# Mutations in a nanobody designed against UPF0102 protein ENK89_03420

The target is UPF0102 protein ENK89_03420 from Desulfobulbaceae.

Target sequence: MESTTTIGRQGEDLAVDWLRAHGYTIVARNYRRRFGEVDVIAHQGEYLVFVEVKTRSSGRFGSPFDAVTLRKQQQLSRIAKDYLVRNKKMDTPCRFDVLSIILAEDRPPTVDIIVNAFEYID

Starting nanobody, numbered sequentially rather than by an antibody scheme: EVQLVESGGGLVQAGGSLRLFCAASGFTFSGSQMAWLRQAPGKRREWVALITYRGNAFYADSVKDRFTISRDNAKNTVSLQMNSLKPEDTAIYFCARNNFGNDVLWGQGTQVTVSS

Structure prediction before any mutation:
Amino acid sequence: MESTTTIGRQGEDLAVDWLRAHGYTIVARNYRRRFGEVDVIAHQGEYLVFVEVKTRSSGRFGSPFDAVTLRKQQQLSRIAKDYLVRNKKMDTPCRFDVLSIILAEDRPPTVDIIVNAFEYID
Amino acid sequence: EVQLVESGGGLVQAGGSLRLFCAASGFTFSGSQMAWLRQAPGKRREWVALITYRGNAFYADSVKDRFTISRDNAKNTVSLQMNSLKPEDTAIYFCARNNFGNDVLWGQGTQVTVSS
């Protein structure tokens, strides 16, 4: 099943604030092309980072939705190439991070991040 | 000494409003994420709202659009405006310092009772 994770504005704001607190500098939010979108583009160190933001429940251990689907990886890779070409940054190291907002009833939402979650796909 | 002191609780009729306050001391308030949680008798504690250090708010589904969390960094306070109150909102409400679950401190709580 193709997974399209859409968070509300509040969830995206939470993710951005987390990223800022953990050494990311936000470059763009909701970067959209006809062939897809990425939730956040940021710098961390020398890396240009393309961040997918998703939500999940703490009780859903081992879900196939913990990983980004191949189709989404291809979409994000295409968006990354488009961004790098348009901004003349093809020599900039880049990577893909996945940020999960973990929802539970008995505590405030927490954040889990997978740095360099997948490799670029042609 | 780190302290969180809640106030503003009380008895209110269903459909009414109440504003809770939390006074914080002993830590760098402006850099902290703050939250409200509640616990009804015989129930597990549940989160209600959080506000990031930058002022962005996130709410539990059960209170979304009825409650508003806010912060005042000059006064080291966080507040919870509760509108359209329901009997199900009856609980002890706790203020917490919560950096995404990693640094949780609790106040003593303030009782909110919503009568039908």

All structures and binding effects here are computed predictions, not experimental measurements.

## Mutant 1

Arg54→Ala + Asn98→Gln has a negative predicted effect. In the binder's CDR2, Arg54 forms a salt bridge with the target's helical Asp17, although it also lies near the like-charged target Arg20. Alanine only grazes Asp17. In CDR3, Gln98 rests against target Pro108 as asparagine does. The lost salt bridge may be a cost, but it is not tested separately.

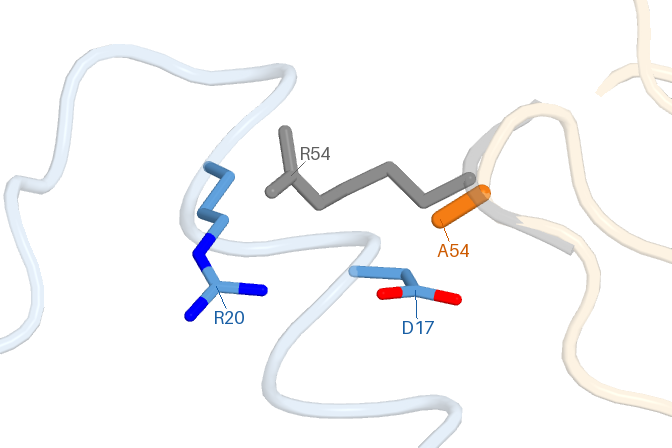
Arg54→Ala beside target Asp17 and Arg20, with the old side chain gray, the new one orange and target residues blue. The close-ups each come from a single predicted structure, whose polar contacts are dashed; the text goes by what most predictions agree on, which may be fewer bonds.

## Mutant 2

Arg54→Ala + Phe100→Leu is strongly disfavored by the calculation. In the parent sequence, still the starting design, CDR3's Phe100 lies against the hydrophobic target residues Leu14, Trp18 and Val111. Shrinking this ring while removing the Arg54 salt bridge may leave too little support, and no reliable complex is predicted.

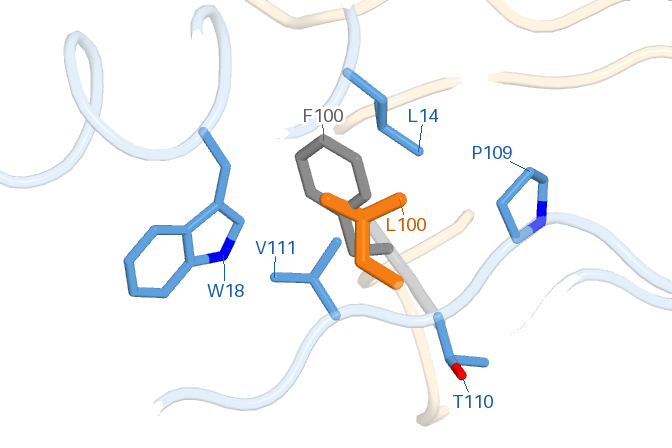
Phe100→Leu with target Leu14, Trp18 and Val111.

## Mutant 3

For Arg54→Ala + Phe58→Leu + Asn98→Gln + Phe100→Leu, the predicted effect is positive. Ala54 again gives up the salt bridge. In CDR2, Leu58 keeps phenylalanine's contacts with target Gln10 and Pro109 but loses Leu103. Gln98 now hydrogen-bonds to the backbone of the target loop at Pro108 and Pro109, and Leu100 settles against target Trp18 and His22. Binder Tyr53 loses its packing on target Ala21.

Only Leu58 is absent from both earlier mutants. The smaller side chains may let the binder seat differently, but no single mutation can be credited. This mutant becomes the parent sequence.

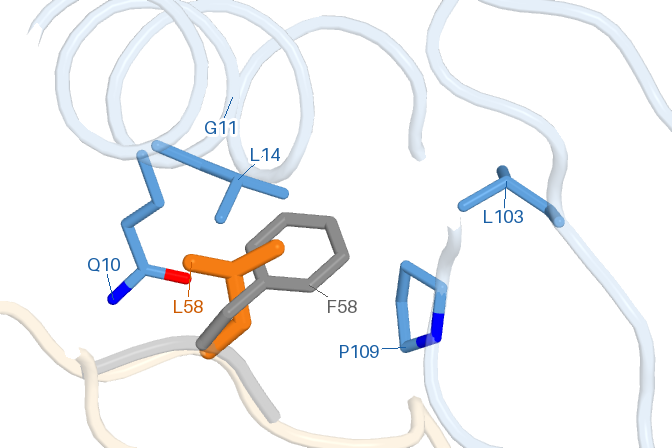
Phe58→Leu with target Gln10, Leu103 and Pro109.

## Mutant 4

The calculation strongly disfavors Gly31→Arg + Tyr53→Leu. Position 31, in CDR1, makes no lasting contact with either side chain. Tyr53, in CDR2, packs against target Asp17 and hydrogen-bonds to its backbone, whereas leucine, shorter and lacking a hydroxyl, disengages. That loss is the likelier cause.

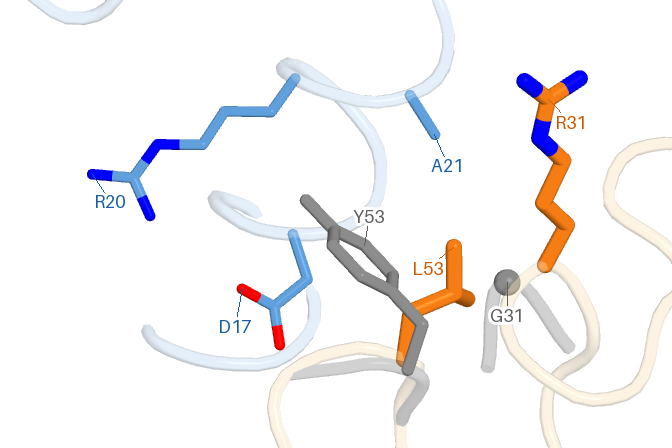
Tyr53→Leu and Gly31→Arg, with target Asp17, Arg20 and Ala21.

## Mutant 5

Ser32→Tyr + Tyr53→Pro + Asn99→Asp + Gly101→Asn has a large negative predicted effect. Position 32 in CDR1 and positions 99 and 101 in CDR3 have no steady hold on the target before or after. Pro53 loses tyrosine's contacts with target Asp17 and may also constrain CDR2. New packing of binder Leu37 on target Arg107, and binder Asn102 on target Thr110, evidently does not compensate.

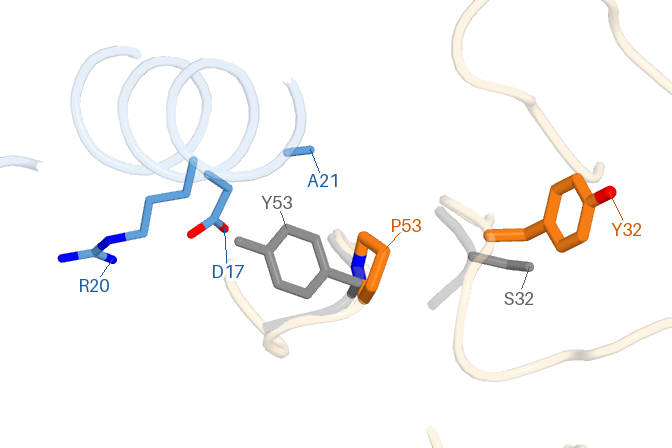
Tyr53→Pro and Ser32→Tyr, with target Asp17, Arg20 and Ala21.

## Mutant 6

Ser32→Tyr + Tyr53→Leu is also heavily disfavored, and the calculation finds no dependable pose. Ser32 has no stable contact to lose, so suspicion again falls on removing Tyr53 and its hydrogen bond to the target helix.

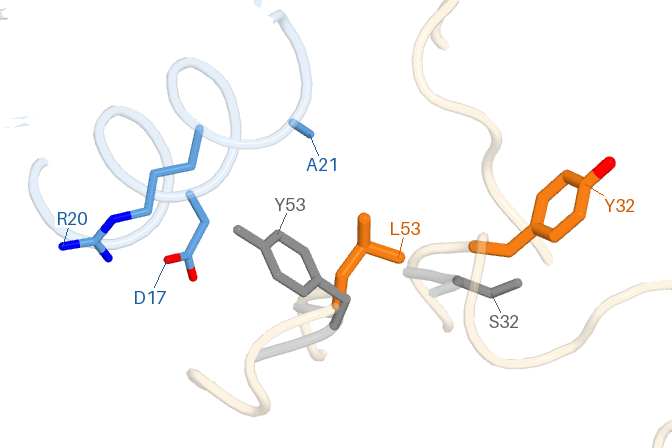
Tyr53→Leu and Ser32→Tyr, with target Asp17, Arg20 and Ala21.

## Mutant 7

With Ser32→Tyr + Asn99→Asp, the predicted effect is neutral, and the parent sequence is retained. Neither position engages the target, although binder Tyr53 regains target Ala21 and binder Asn102 meets target Thr110. Both mutations appear tolerable, which strengthens the case against replacing Tyr53 in mutants 5 and 6.

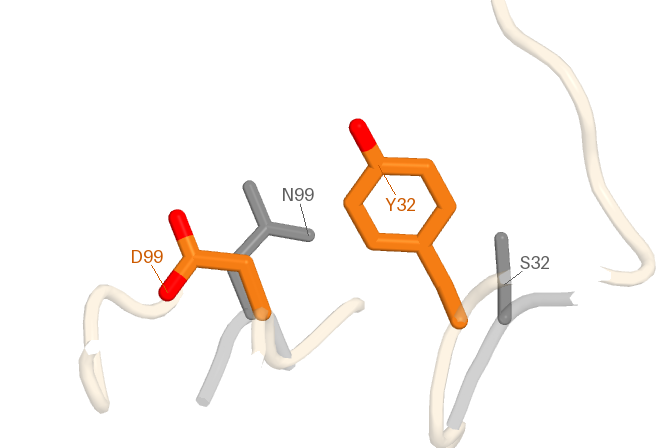
Ser32→Tyr and Asn99→Asp, with no target residue near enough to be drawn.

## Mutant 8

The predicted effect of Tyr53→Leu + Asn56→Ser is strongly negative. In the parent, CDR2's Asn56 packs on target Asp13 and hydrogen-bonds to Asp17, which serine may be too short to reach. The binding position becomes uncertain, but losing Tyr53 could explain that by itself.

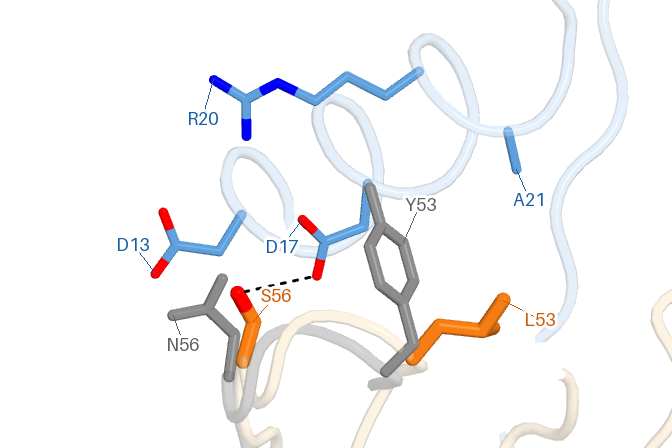
Asn56→Ser and Tyr53→Leu, with target Asp13, Asp17, Arg20 and Ala21.

## Mutant 9

Leu58→Ser + Leu100→Trp is strongly disfavored and yields no reliable complex. Serine removes most of the nonpolar surface that Leu58 presents to target Gln10 and Pro109. Tryptophan adds considerable bulk where Leu100 meets target Trp18 and His22. Either change could spoil the fit.

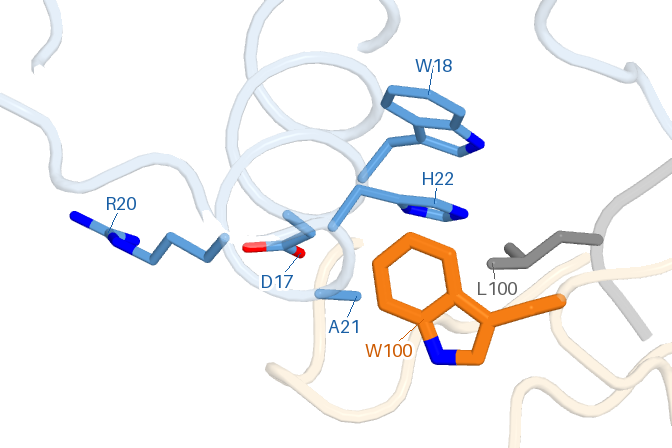
Leu100→Trp laid onto the parent's pose, with target Trp18, Ala21 and His22.

## Mutant 10

Tyr53→Lys + Ala54→Tyr + Gln98→Phe + Leu100→Ser gives a large negative predicted effect, with no trustworthy pose. The binder loses the Tyr53 ring at target Asp17 and gains a bulky side chain next door. Phe98 has no amide to bond with the target loop's backbone, and Ser100 offers little nonpolar surface to target Trp18. These possible costs cannot be separated.

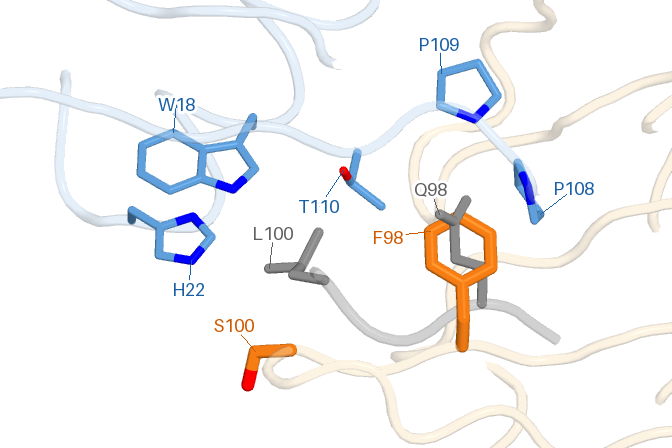
Gln98→Phe and Leu100→Ser, with target Trp18, His22, Pro108 and Pro109.

## Mutant 11

The calculation weighs heavily against Leu50→Trp + Thr52→Ile + Gln98→Met + Val104→Phe and leaves the complex unresolved. In the parent, CDR2's Thr52 packs on target Leu14 and Asp17 and hydrogen-bonds to the latter. Neither Ile52 nor Met98 keeps the polar group of the residue it replaces. Leu50 in CDR2 and Val104 in CDR3 only brush the target near Pro108, but may lack room for aromatic rings.

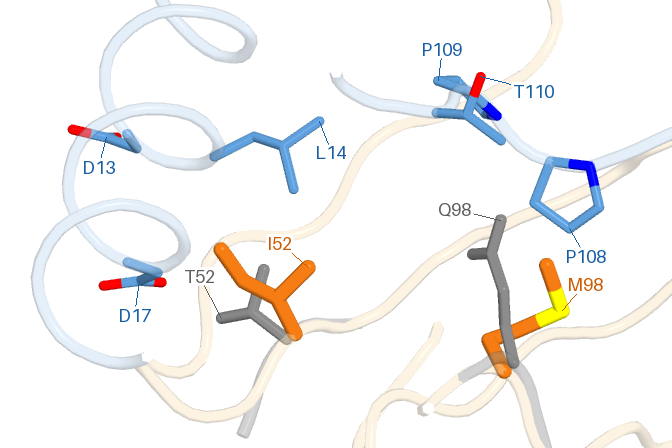
Gln98→Met and Thr52→Ile laid onto the parent's pose, with target Leu14, Asp17, Pro108 and Pro109.

## Mutant 12

For Ala35→Leu + Ala54→Leu, the predicted effect is strongly negative. Leu35, in CDR1, packs on target Pro108 as alanine does, and Leu54 makes fuller contact with target Asp17. Binder Tyr53 shifts its hydrogen bond from the backbone of Asp17 to that of target Ala21, where it also packs. Binder Gln98 loses its packing on Pro108, while binder Asn102 gains target Thr110. The added bulk may push the binder out of register.

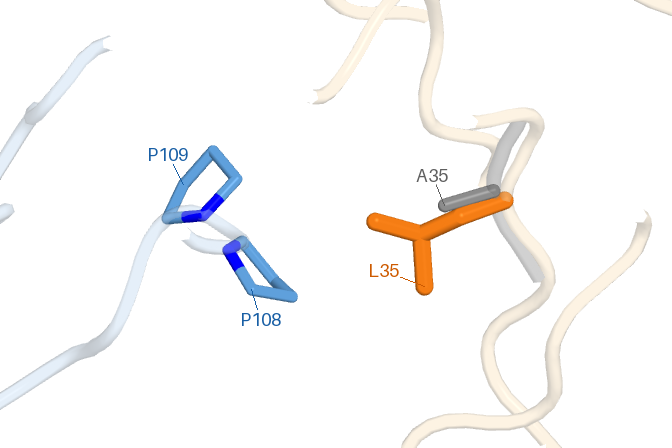
Ala35→Leu with target Pro108 and Pro109.

## Mutant 13

Asn56→Tyr + Gln98→Phe is strongly disfavored by the calculation, and no convincing pose emerges. Both mutations replace a hydrogen-bonding amide with an aromatic ring, one facing target Asp17 and the other the target backbone at Pro108 and Pro109. Lost polar pairing and crowding are both plausible causes.

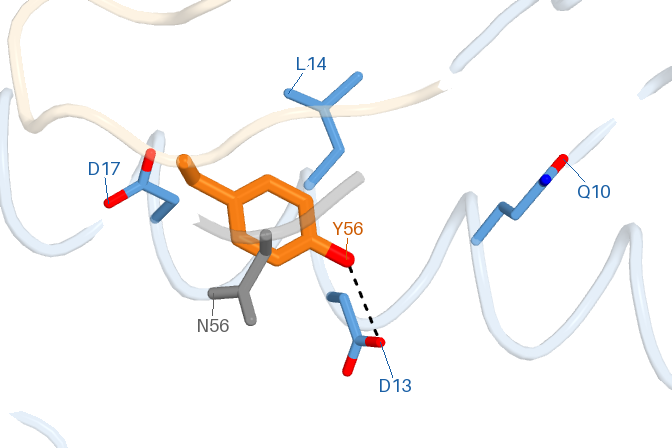
Asn56→Tyr with target Gln10, Asp13, Leu14 and Asp17.

## Mutant 14

Ser32→Tyr + Gln33→Asn is favored by the calculation. In CDR1, Tyr32 has no steady target contact, and the shorter Asn33 still grazes target Leu14 but no longer Pro109. Binder Tyr53 regains target Ala21, while binder Leu58 and Gln98 lose their packing on target Pro109 and Pro108, respectively.

These contacts do not readily explain the gain. The neutral result with Tyr32 in mutant 7 hints at Asn33, but neither is tested alone. Both are carried into the new parent sequence.

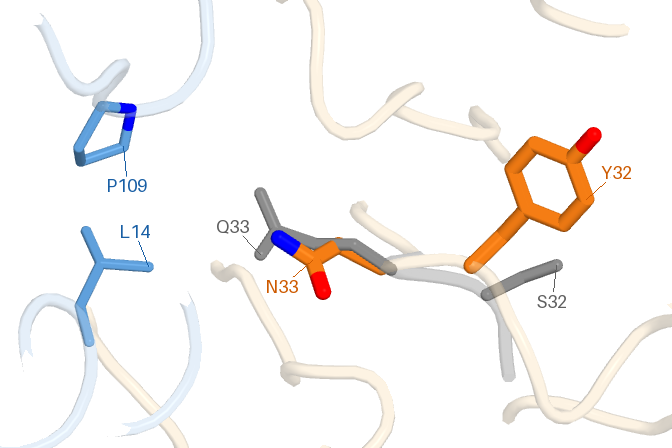
Gln33→Asn and Ser32→Tyr, with target Leu14 and Pro109.

## Mutant 15

Asn33→Tyr + Ala54→Phe + Gln98→Glu + Asn102→Ala has a strongly negative predicted effect and no reliable pose. Large rings replace small residues beside target Leu14 and Asp17. Glutamate, unlike Gln98, has no side-chain hydrogen to donate to the backbone of target Pro109. Ala102 trims a CDR3 side chain that rests on target Thr110. Any of these may contribute.

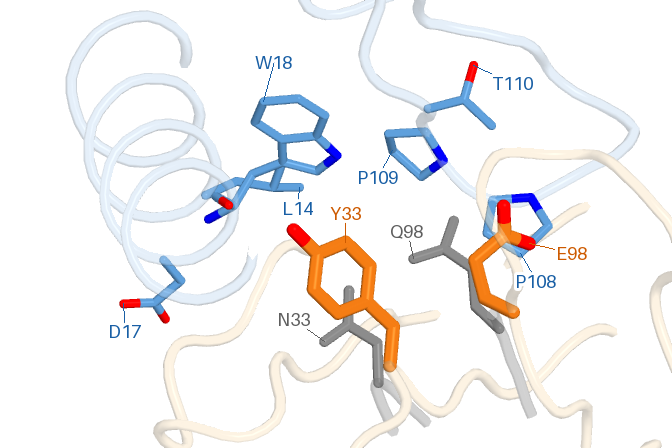
Gln98→Glu and Asn33→Tyr, with target Leu14, Asp17, Pro108 and Pro109.

## Mutant 16

The predicted effect of Asn56→Arg + Leu100→Tyr is negative. Arg56 trades asparagine's hydrogen bond for salt bridges with target Asp13 and Asp17, but approaches the positive target residues Arg20 and Arg29. Leu100 in the current parent lies on target Ala21 and His22, whereas Tyr100 packs on Leu14, Trp18 and Val111 and forms a backbone hydrogen bond with Val111. Charge repulsion or the repositioning of CDR3 may outweigh the new interactions.

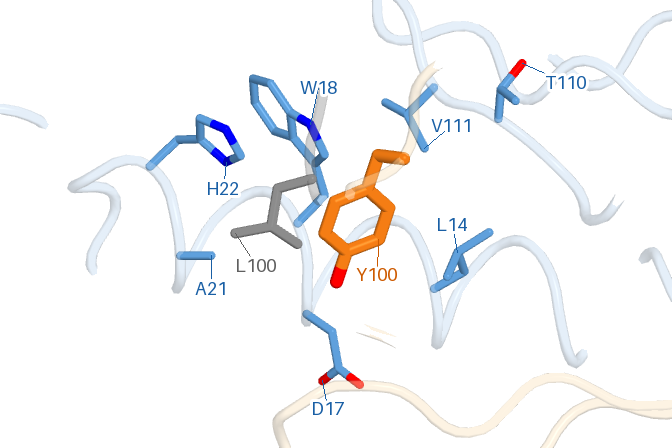
Leu100→Tyr with target Leu14, Trp18, Ala21, His22 and Val111.

## Mutant 17

Thr52→Val + Leu58→Gly is heavily disfavored, leaving the binder without a well-defined placement. Valine matches threonine in size but lacks the hydroxyl suited to target Asp17. Glycine removes the side chain that now packs on target Gln10 and Leu14. Both losses are plausible causes, consistent with mutants 9 and 11.

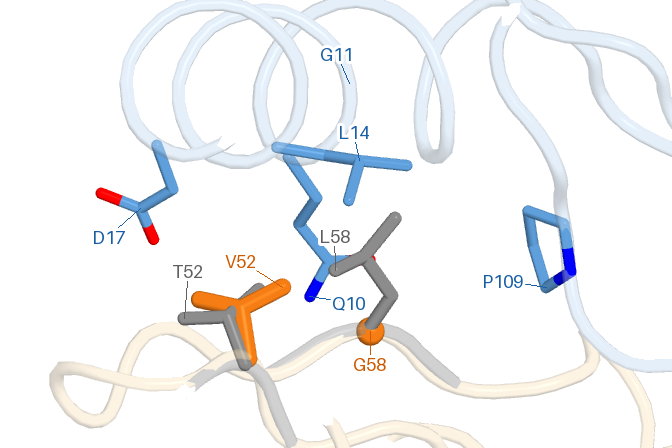
Thr52→Val and Leu58→Gly laid onto the parent's pose, with target Gln10, Leu14 and Asp17.

## Mutant 18

Leu50→Gln + Tyr59→Met produces a large negative predicted effect and no credible complex. Leu50 now packs on target Pro108, whose nonpolar ring probably suits a polar amide less well. Tyr59, also in CDR2, only skims target Gln10, so its contacts explain little.

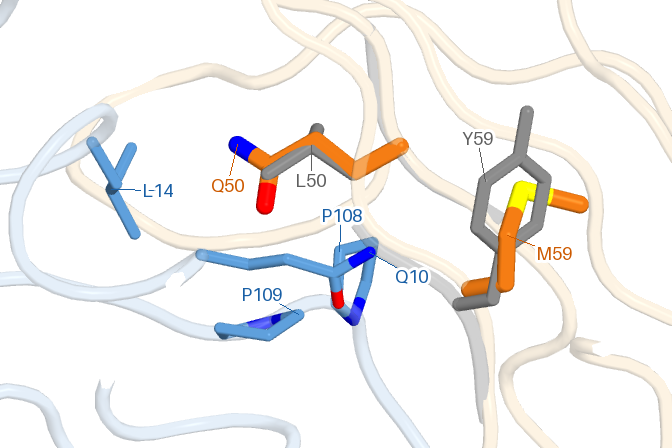
Leu50→Gln and Tyr59→Met laid onto the parent's pose, with target Gln10, Leu14, Pro108 and Pro109.

## Final design and what the predictions favor

Mutant 14 is the best overall, strongly favored over the start and with a confidently predicted interface. It carries Ser32→Tyr + Gln33→Asn + Arg54→Ala + Phe58→Leu + Asn98→Gln + Phe100→Leu.

Final sequence: EVQLVESGGGLVQAGGSLRLFCAASGFTFSGYNMAWLRQAPGKRREWVALITYAGNALYADSVKDRFTISRDNAKNTVSLQMNSLKPEDTAIYFCARQNLGNDVLWGQGTQVTVSS

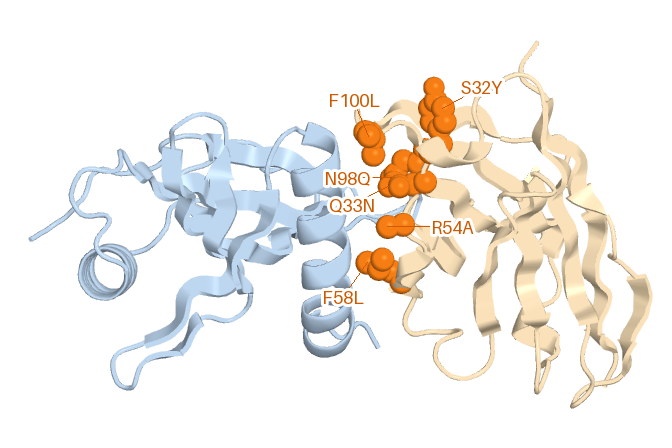
The final complex, with the target pale blue, the binder pale orange and side chains that differ from the start as orange spheres.

The predictions favor a binder that grips both the target helix around Asp17 and the loop from Ala104 to Pro109. On the helix, binder Thr52, Tyr53 and Asn56 supply hydrogen bonds to Asp17, with the strongest evidence for keeping Tyr53. Leucine provides moderately sized nonpolar surface at binder position 58, against target Gln10 and Leu14, and at 100, against Ala21 and His22.

On the loop, binder Ala35, Leu37 and Leu50 pack around target Pro108, and the Gln98 amide bonds to the backbone of Pro109. The framework residues Arg44 and Trp47, never varied here, add a salt bridge with target Asp106 and extensive packing and hydrogen bonding along the loop, respectively.

Because mutations are always tested in combination, individual preferences remain inferences. The calculations argue against removing the polar groups at binder positions 52, 53 and 98, stripping back Leu58, enlarging the final residues at 33, 35, 54 or 100, and placing positive charge near target Arg20 for the sake of a salt bridge.